Mutating a minibinder against an ArsR-type protein

The starting design is a 94-residue minibinder that meets its target, a bacterial HTH arsR-type domain-containing protein, mainly through its first and third helices. Every structure and binding effect described here is a computed prediction, and none has been measured.

Target sequence: MKTEDHSFLKSETIENVSRIFKVLADPTRIKILYLLSQEECNVNHIAEVLEMSQSAVSHQLSMLRNLRLVKYRREEKTLFYSCDDEHVISLLKQAIEHSEHH

Starting design: QKLLSDEDQLRYHDKFDELMALLEQYAAAHKAGASDAELSAIVKSMRKIERQLAAIEGGEEGLDEMFFKMNAKYLGIMDPNFDEAQFRRLFDAN

Modelled complex:
């Protein structure tokens, strides 16, 4: 018995893809990820540029860190955040380009 | 707008890492069929961390619903079988 006219996704792959889109379906996370795709930022800078509270930014950064979409480096007592997943950022940028040119 | 000092930002970073680890523990226990009592113990630990986070900001009230919503959103991303109503009951009990 063959299924040669189609290919099927593994359940794990479907779950991972769904997770990526759940993350990207939030305006706040879009703003943060796009900003971090352009420059490293600390929490105060993100909060200032996006006009958000530092508490709200910190919550979003912790979620994005645990989902492995952002990373950080420490310089003395300051943490600098940046993007950690070039493929997800590429998807985001494609969606942005589509929105701006369609 | 109240700016966090560098030291408070580091404390936030560390405490949020602890909270995320507990959320992962909750998701794993739920997938393994843990009882409400077992899940409640994990939620109690989460709530302790959340009170410590609130204390860093000077003990502001009204943060409970923000923590619930953030935790539930994260668990829903991590676990396609996440039961938000169950989590709400356990959160409210702790």
């Amino acid at each position: 018995m063959k299924t040669e006219d189609h290919s099927f996704l593994k359940s794990e792959t479907i779950e991972n893809v769904s997770r990526i889109f759940k993350v990207l379906a939030d305006p706040t996370r879009i703003k943060i990820l796009y900003l971090l795709s352009q420059e490293e930022c600390n929490v105060n800078h993100i909060a200032e540029v996006l006009e958000m509270s530092q508490s709200a930014v910190s919550h979003q950064l912790s979620m994005l860190r645990n989902l492995r979409l952002v990373k950080y480096r420490r310089e003395e007592k300051t943490l600098f955040y940046s993007c950690d997943d070039e493929h997800v950022i590429s998807l985001l940028k494609q969606a942005i380009e589509h929105s701006e040119h369609h | 707008q109240k700016l966090l000092s560098d030291e408070d930002q580091l404390r936030y970073h560390d405490k949020f890492d602890e909270l995320m680890a507990l959320l992962e523990q909750y998701a794993a226990a739920h997938k393994a069929g843990a009882s409400d009592a077992e899940l409640s113990a994990i939620v109690k630990s989460m709530r302790k961390i959340e009170r410590q986070l609130a204390a860093i900001e000077g003990g502001e009230e009204g943060l409970d619903e923000m923590f619930f919503k953030m935790n539930a959103k994260y668990l829903g991303i991590m676990d396609p079988n996440f039961d938000e109503a169950q989590f709400r009951r356990l959160f409210d009990a702790n």

The binder's helix 1 lies along the target helix spanning Gln54 to Leu67 and reaches the strands and loop around Lys77. Helix 3 meets the same target helix and extends to the target's Arg19, Val23 and Asp26. Each step makes one mutation in the running best, and only improvements are carried forward.

Problem 1. How does E7D alter the way the binder recognises the target?

Solution. Predicted recognition is essentially unchanged. In helix 1, the shorter aspartate still rests against the target's Lys77 and keeps the salt bridge, suggesting that either acid can reach this flexible lysine.

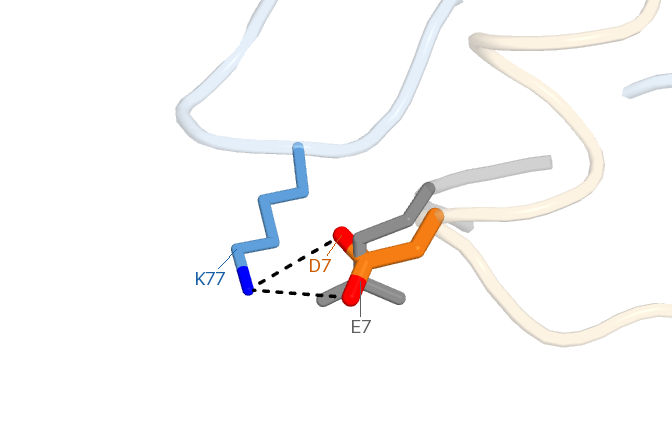
E7D beside target Lys77, with the old side chain in gray, the new one in orange and target residues in blue. In every panel, a dashed line is a polar contact in that particular model; the text counts only contacts that most of the models share.

Problem 2. Would F67W disrupt binding to the target?

Solution. No, modelled binding looks undisturbed. Either aromatic side chain in helix 3 leans on the target's His59. Some contacts shift elsewhere, but the larger ring finds no additional partner, and Phe67 stays.

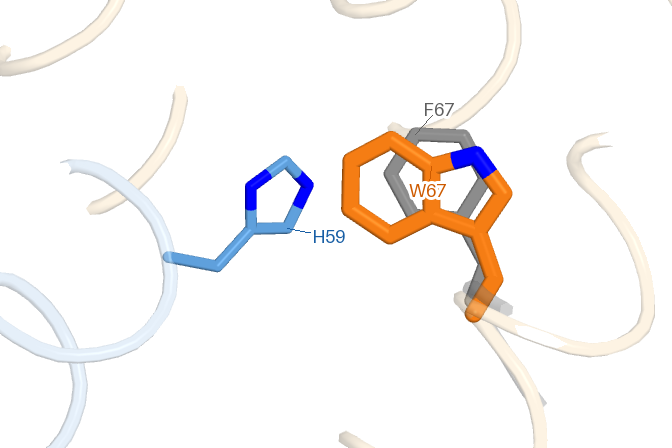
F67W beside target His59.

Problem 3. What does D6E do to the binder's affinity for the target?

Solution. Predicted affinity holds steady. Near the start of helix 1, both acids touch the target's Lys77 and hydrogen-bond to Thr78, so the extra length appears to add nothing.

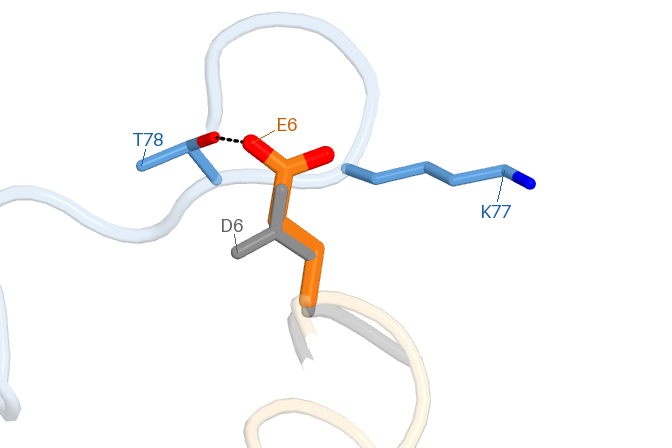
D6E with target Lys77 and Thr78.

Problem 4. What is the net effect on binding when the running best becomes the M20I variant?

Solution. No net effect is predicted. Branched isoleucine in helix 1 covers the target's Ser62, Met63 and Asn66, as methionine does. Hydrogen bonds from the binder's Leu4 and Asp6 disappear without evident cost.

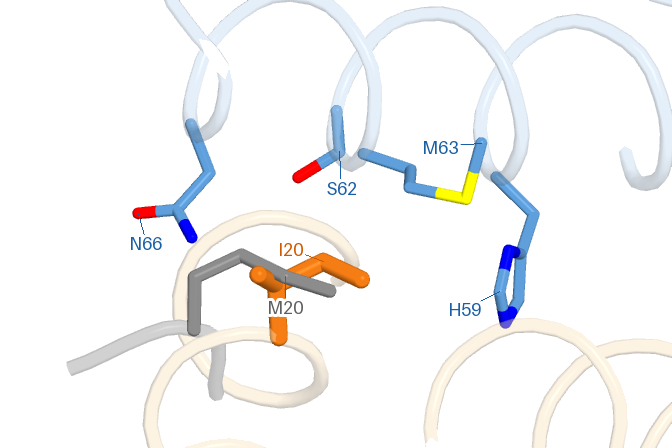
M20I with target His59, Ser62, Met63 and Asn66.

Problem 5. Following E24N, how does the binder compare with the running best?

Solution. It is predicted to bind better and becomes the running best. Both glutamate and asparagine at this helix 1 position hydrogen-bond to the target's Asn66, so the contacts do not explain the gain. Possibly a neutral amide pays less than a charged group to shed water beside an uncharged partner.

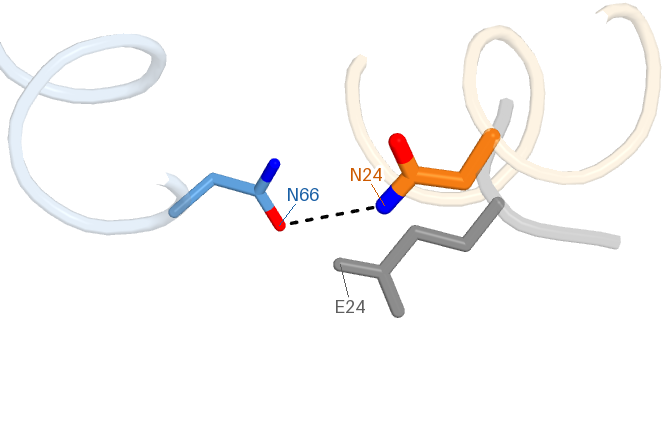
E24N beside target Asn66.

Problem 6. How would you describe the impact of M70N on binding?

Solution. Negligible, by prediction. Met70 in helix 3 lies against the target's Ala56 and His59. Asparagine gives up Ala56 but stays on His59 and hydrogen-bonds to it, while the binder's Asn71 loses its own bond to that histidine. These and other shifts may cancel.

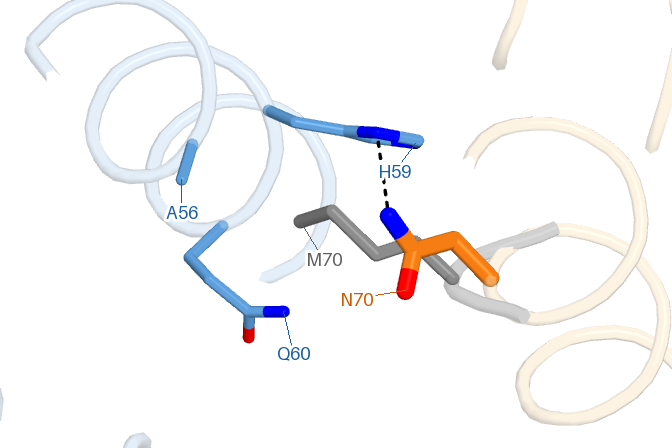
M70N with target Ala56, His59 and Gln60.

Problem 7. How does Y74M alter recognition of the target?

Solution. Computed recognition stays about the same. Tyr74 in helix 3 touches the target's Met63 and hydrogen-bonds to Asn66. Methionine loses that bond but nestles against Met63, Asn66 and Leu67, so broader packing plausibly compensates.

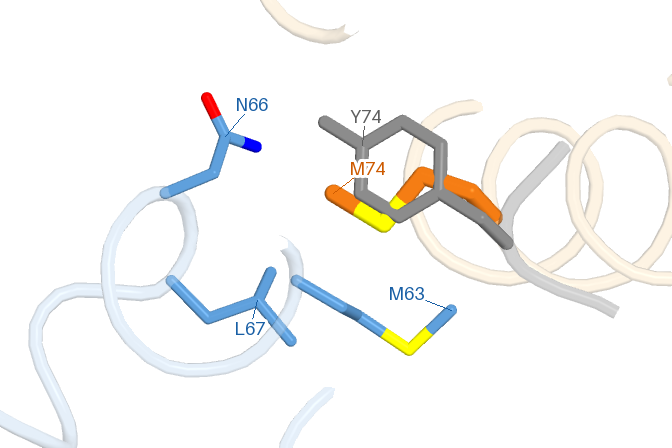
Y74M with target Met63, Asn66 and Leu67.

Problem 8. Would G76Q disrupt binding?

Solution. No, binding is expected to be much the same. Gly76 in helix 3 only grazes the target's Lys22, and glutamine, despite its length, does no more.

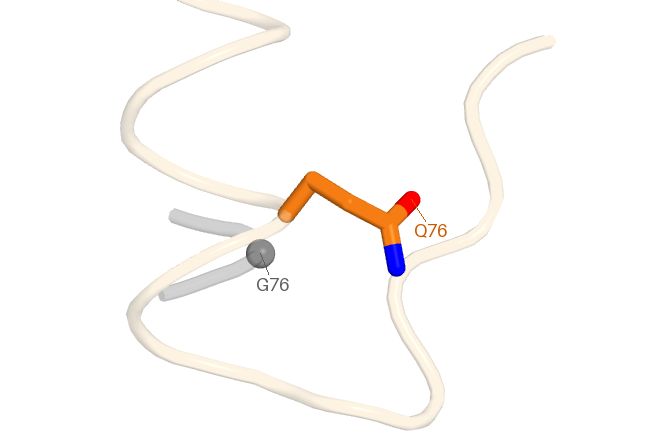
G76Q, with no target residue near enough to draw.

Problem 9. What does H13Q do to affinity?

Solution. It lowers predicted affinity. His13 in helix 1 fits among the target's Arg65, Tyr72, Leu79 and Tyr81, hydrogen-bonding to Arg65 and Tyr81. Glutamine keeps the Tyr81 bond and adds one to Ser62, but its packing shrinks to Leu79. The flat ring probably fills this site in a way a flexible amide cannot.

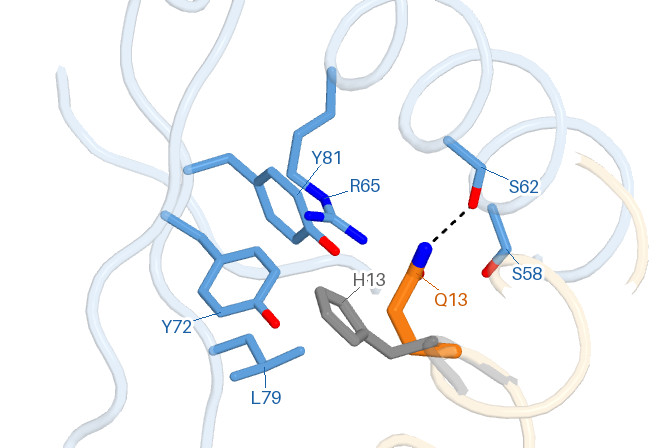
H13Q with target Ser58, Ser62, Arg65, Tyr72, Leu79 and Tyr81.

Problem 10. What is the net effect of introducing D17P into the running best?

Solution. A net loss in modelled binding. Asp17 forms a salt bridge with the target's Arg65 and a hydrogen bond with Ser62. Proline makes neither and merely brushes Arg65. Lacking a backbone NH, it may also strain helix 1.

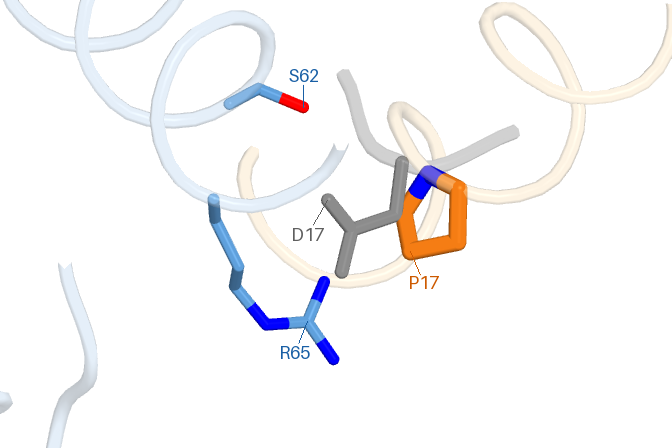
D17P with target Ser62 and Arg65.

Problem 11. Following G76S, how does binding compare with that of the running best?

Solution. It is predicted to be comparable. Serine, like glycine, hardly reaches the target's Lys22, which suggests a peripheral position. The binder's Lys73 comes near the similarly charged target Arg29 without a clear penalty.

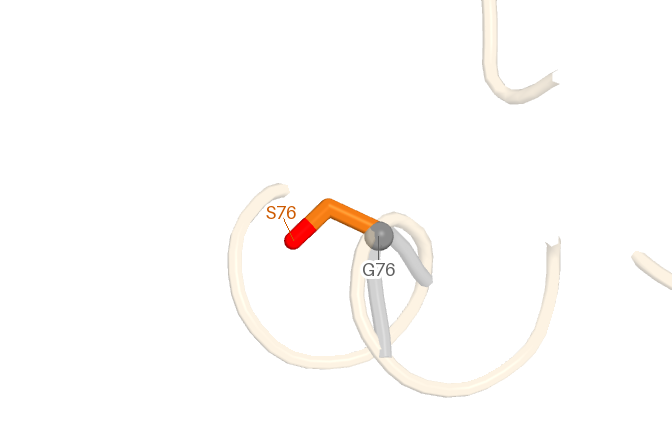
G76S, with no target residue near enough to draw.

Problem 12. How would you describe the impact of D17Y on binding?

Solution. Negative, according to the prediction. Tyrosine forfeits aspartate's bonds to the target's Ser62 and Arg65 and makes only glancing contact with the arginine. Since tyrosine fits a helix far more readily than proline, the missing acid is the likelier common cause of both losses.

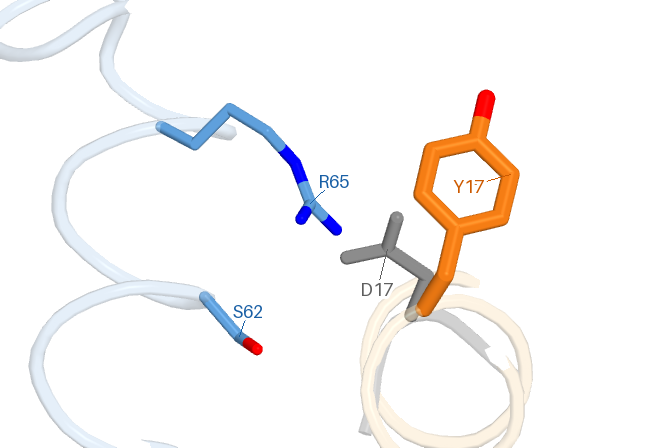
D17Y with target Ser62 and Arg65.

Problem 13. How does D6N alter the way the binder recognises the target?

Solution. Modelled recognition is about the same. Asparagine preserves the contact with the target's Lys77 and the hydrogen bond to Thr78. Taken with D6E, this suggests that position 6 needs neither an exact length nor a negative charge.

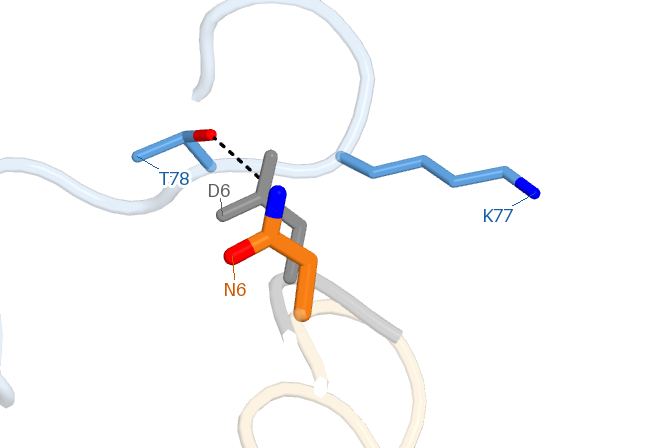
D6N with target Lys77 and Thr78.

Problem 14. Would I77R disrupt binding to the target?

Solution. Yes, predicted binding is severely disrupted. Ile77 in helix 3 sits against the target's Arg19 and Val23. Arginine abandons both contacts and brings a positive charge close to the target's Arg29. Lost hydrophobic packing and charge repulsion probably act together.

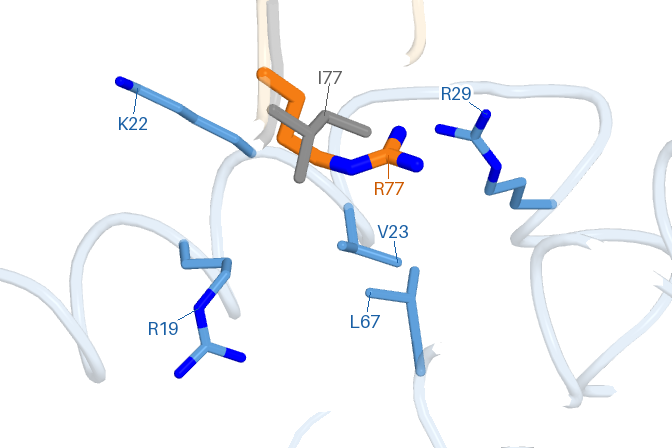
I77R with target Arg19, Lys22, Val23, Arg29 and Leu67.

Problem 15. What does Q9N do to the binder's affinity?

Solution. It raises predicted affinity, and the mutation joins E24N in the running best. Gln9 in helix 1 simply touches the target's Val43. Asparagine keeps that contact and adds hydrogen bonds to Asn44 and Gln54. The shorter side chain seems to place its amide better, outweighing hydrogen bonds lost by the binder's Lys2 and Asn71.

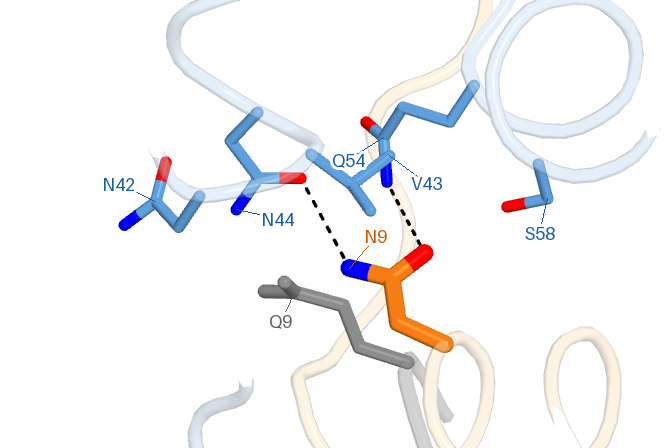
Q9N with target Asn42, Val43, Asn44, Gln54 and Ser58.

Problem 16. What is the net effect on binding when the running best acquires Y12M?

Solution. A net gain is predicted, and the mutation is kept. Tyr12 in helix 1 lies over the target's Ser55 and Ser58. Methionine touches only Ser55, against which the binder's Glu57 now also settles. The contacts do not clearly explain the gain, though a slimmer side chain may let the helices seat more comfortably.

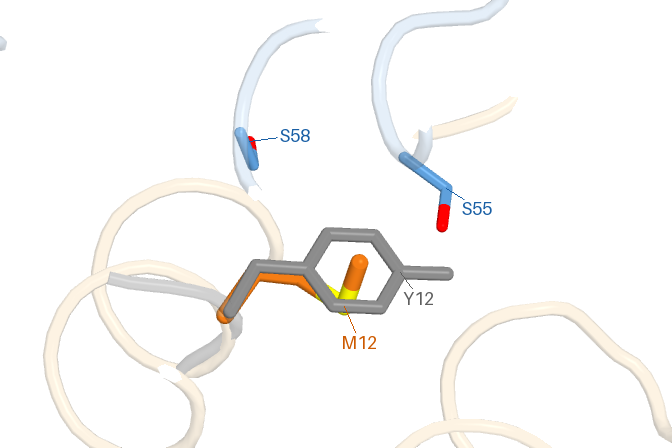
Y12M with target Ser55 and Ser58.

Problem 17. Following F16M, how does the binder compare with the running best?

Solution. It is expected to bind better and takes over as the running best. Phe16 in helix 1 contacts the target's Ser58, His59 and Ser62. Methionine trades the packing against Ser62 for Ser55, while the backbone hydrogen bond to Ser62 remains. A flexible chain may follow this serine-rich surface better than a rigid ring. Contacts also shift elsewhere, so the cause is uncertain: the binder's Leu3 reaches target Asn44 and Glu48, while its Asn9 loses the bond to target Gln54.

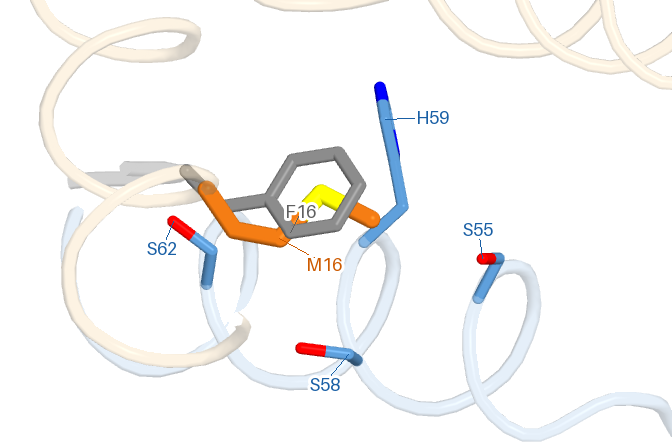
F16M with target Ser55, Ser58, His59 and Ser62.

The best design overall carries Q9N+Y12M+F16M+E24N, all in helix 1, and is predicted to bind far better than the start, with a confidently modelled interface.

Final design: QKLLSDEDNLRMHDKMDELMALLNQYAAAHKAGASDAELSAIVKSMRKIERQLAAIEGGEEGLDEMFFKMNAKYLGIMDPNFDEAQFRRLFDAN

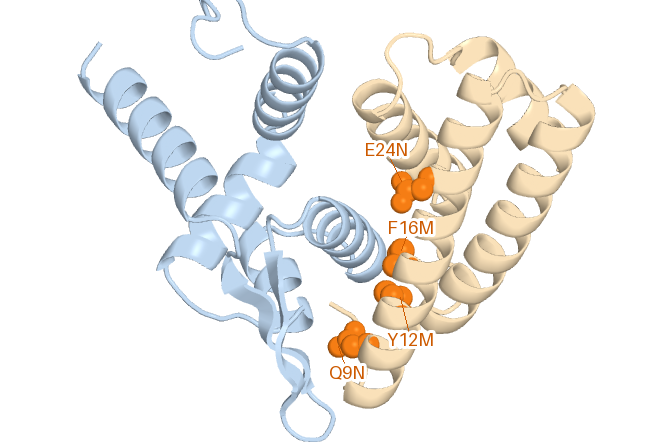
The final complex, with the target in pale blue, the binder in pale orange and side chains that differ from the start as orange spheres.

The predictions favor a binder anchored by His13, Asp17 and Ile77: a hydrogen-bonding ring beside the target's Tyr72 and Tyr81, an acid facing its Arg65 and Ser62, and a hydrophobic side chain against its Arg19 and Val23. Along helix 1 they prefer short amides at positions 9 and 24, paired with target Asn44 and Asn66, and methionine over the original aromatics at 12 and 16, opposite target Ser55 and Ser58.

Binder positions 6, 7, 20, 67, 70, 74 and 76 tolerate the replacements tried, without predicted benefit. The predictions argue against swapping the ring at 13 for an amide, removing the acid at 17 and, above all, placing a positive charge at 77, near the target's Arg29.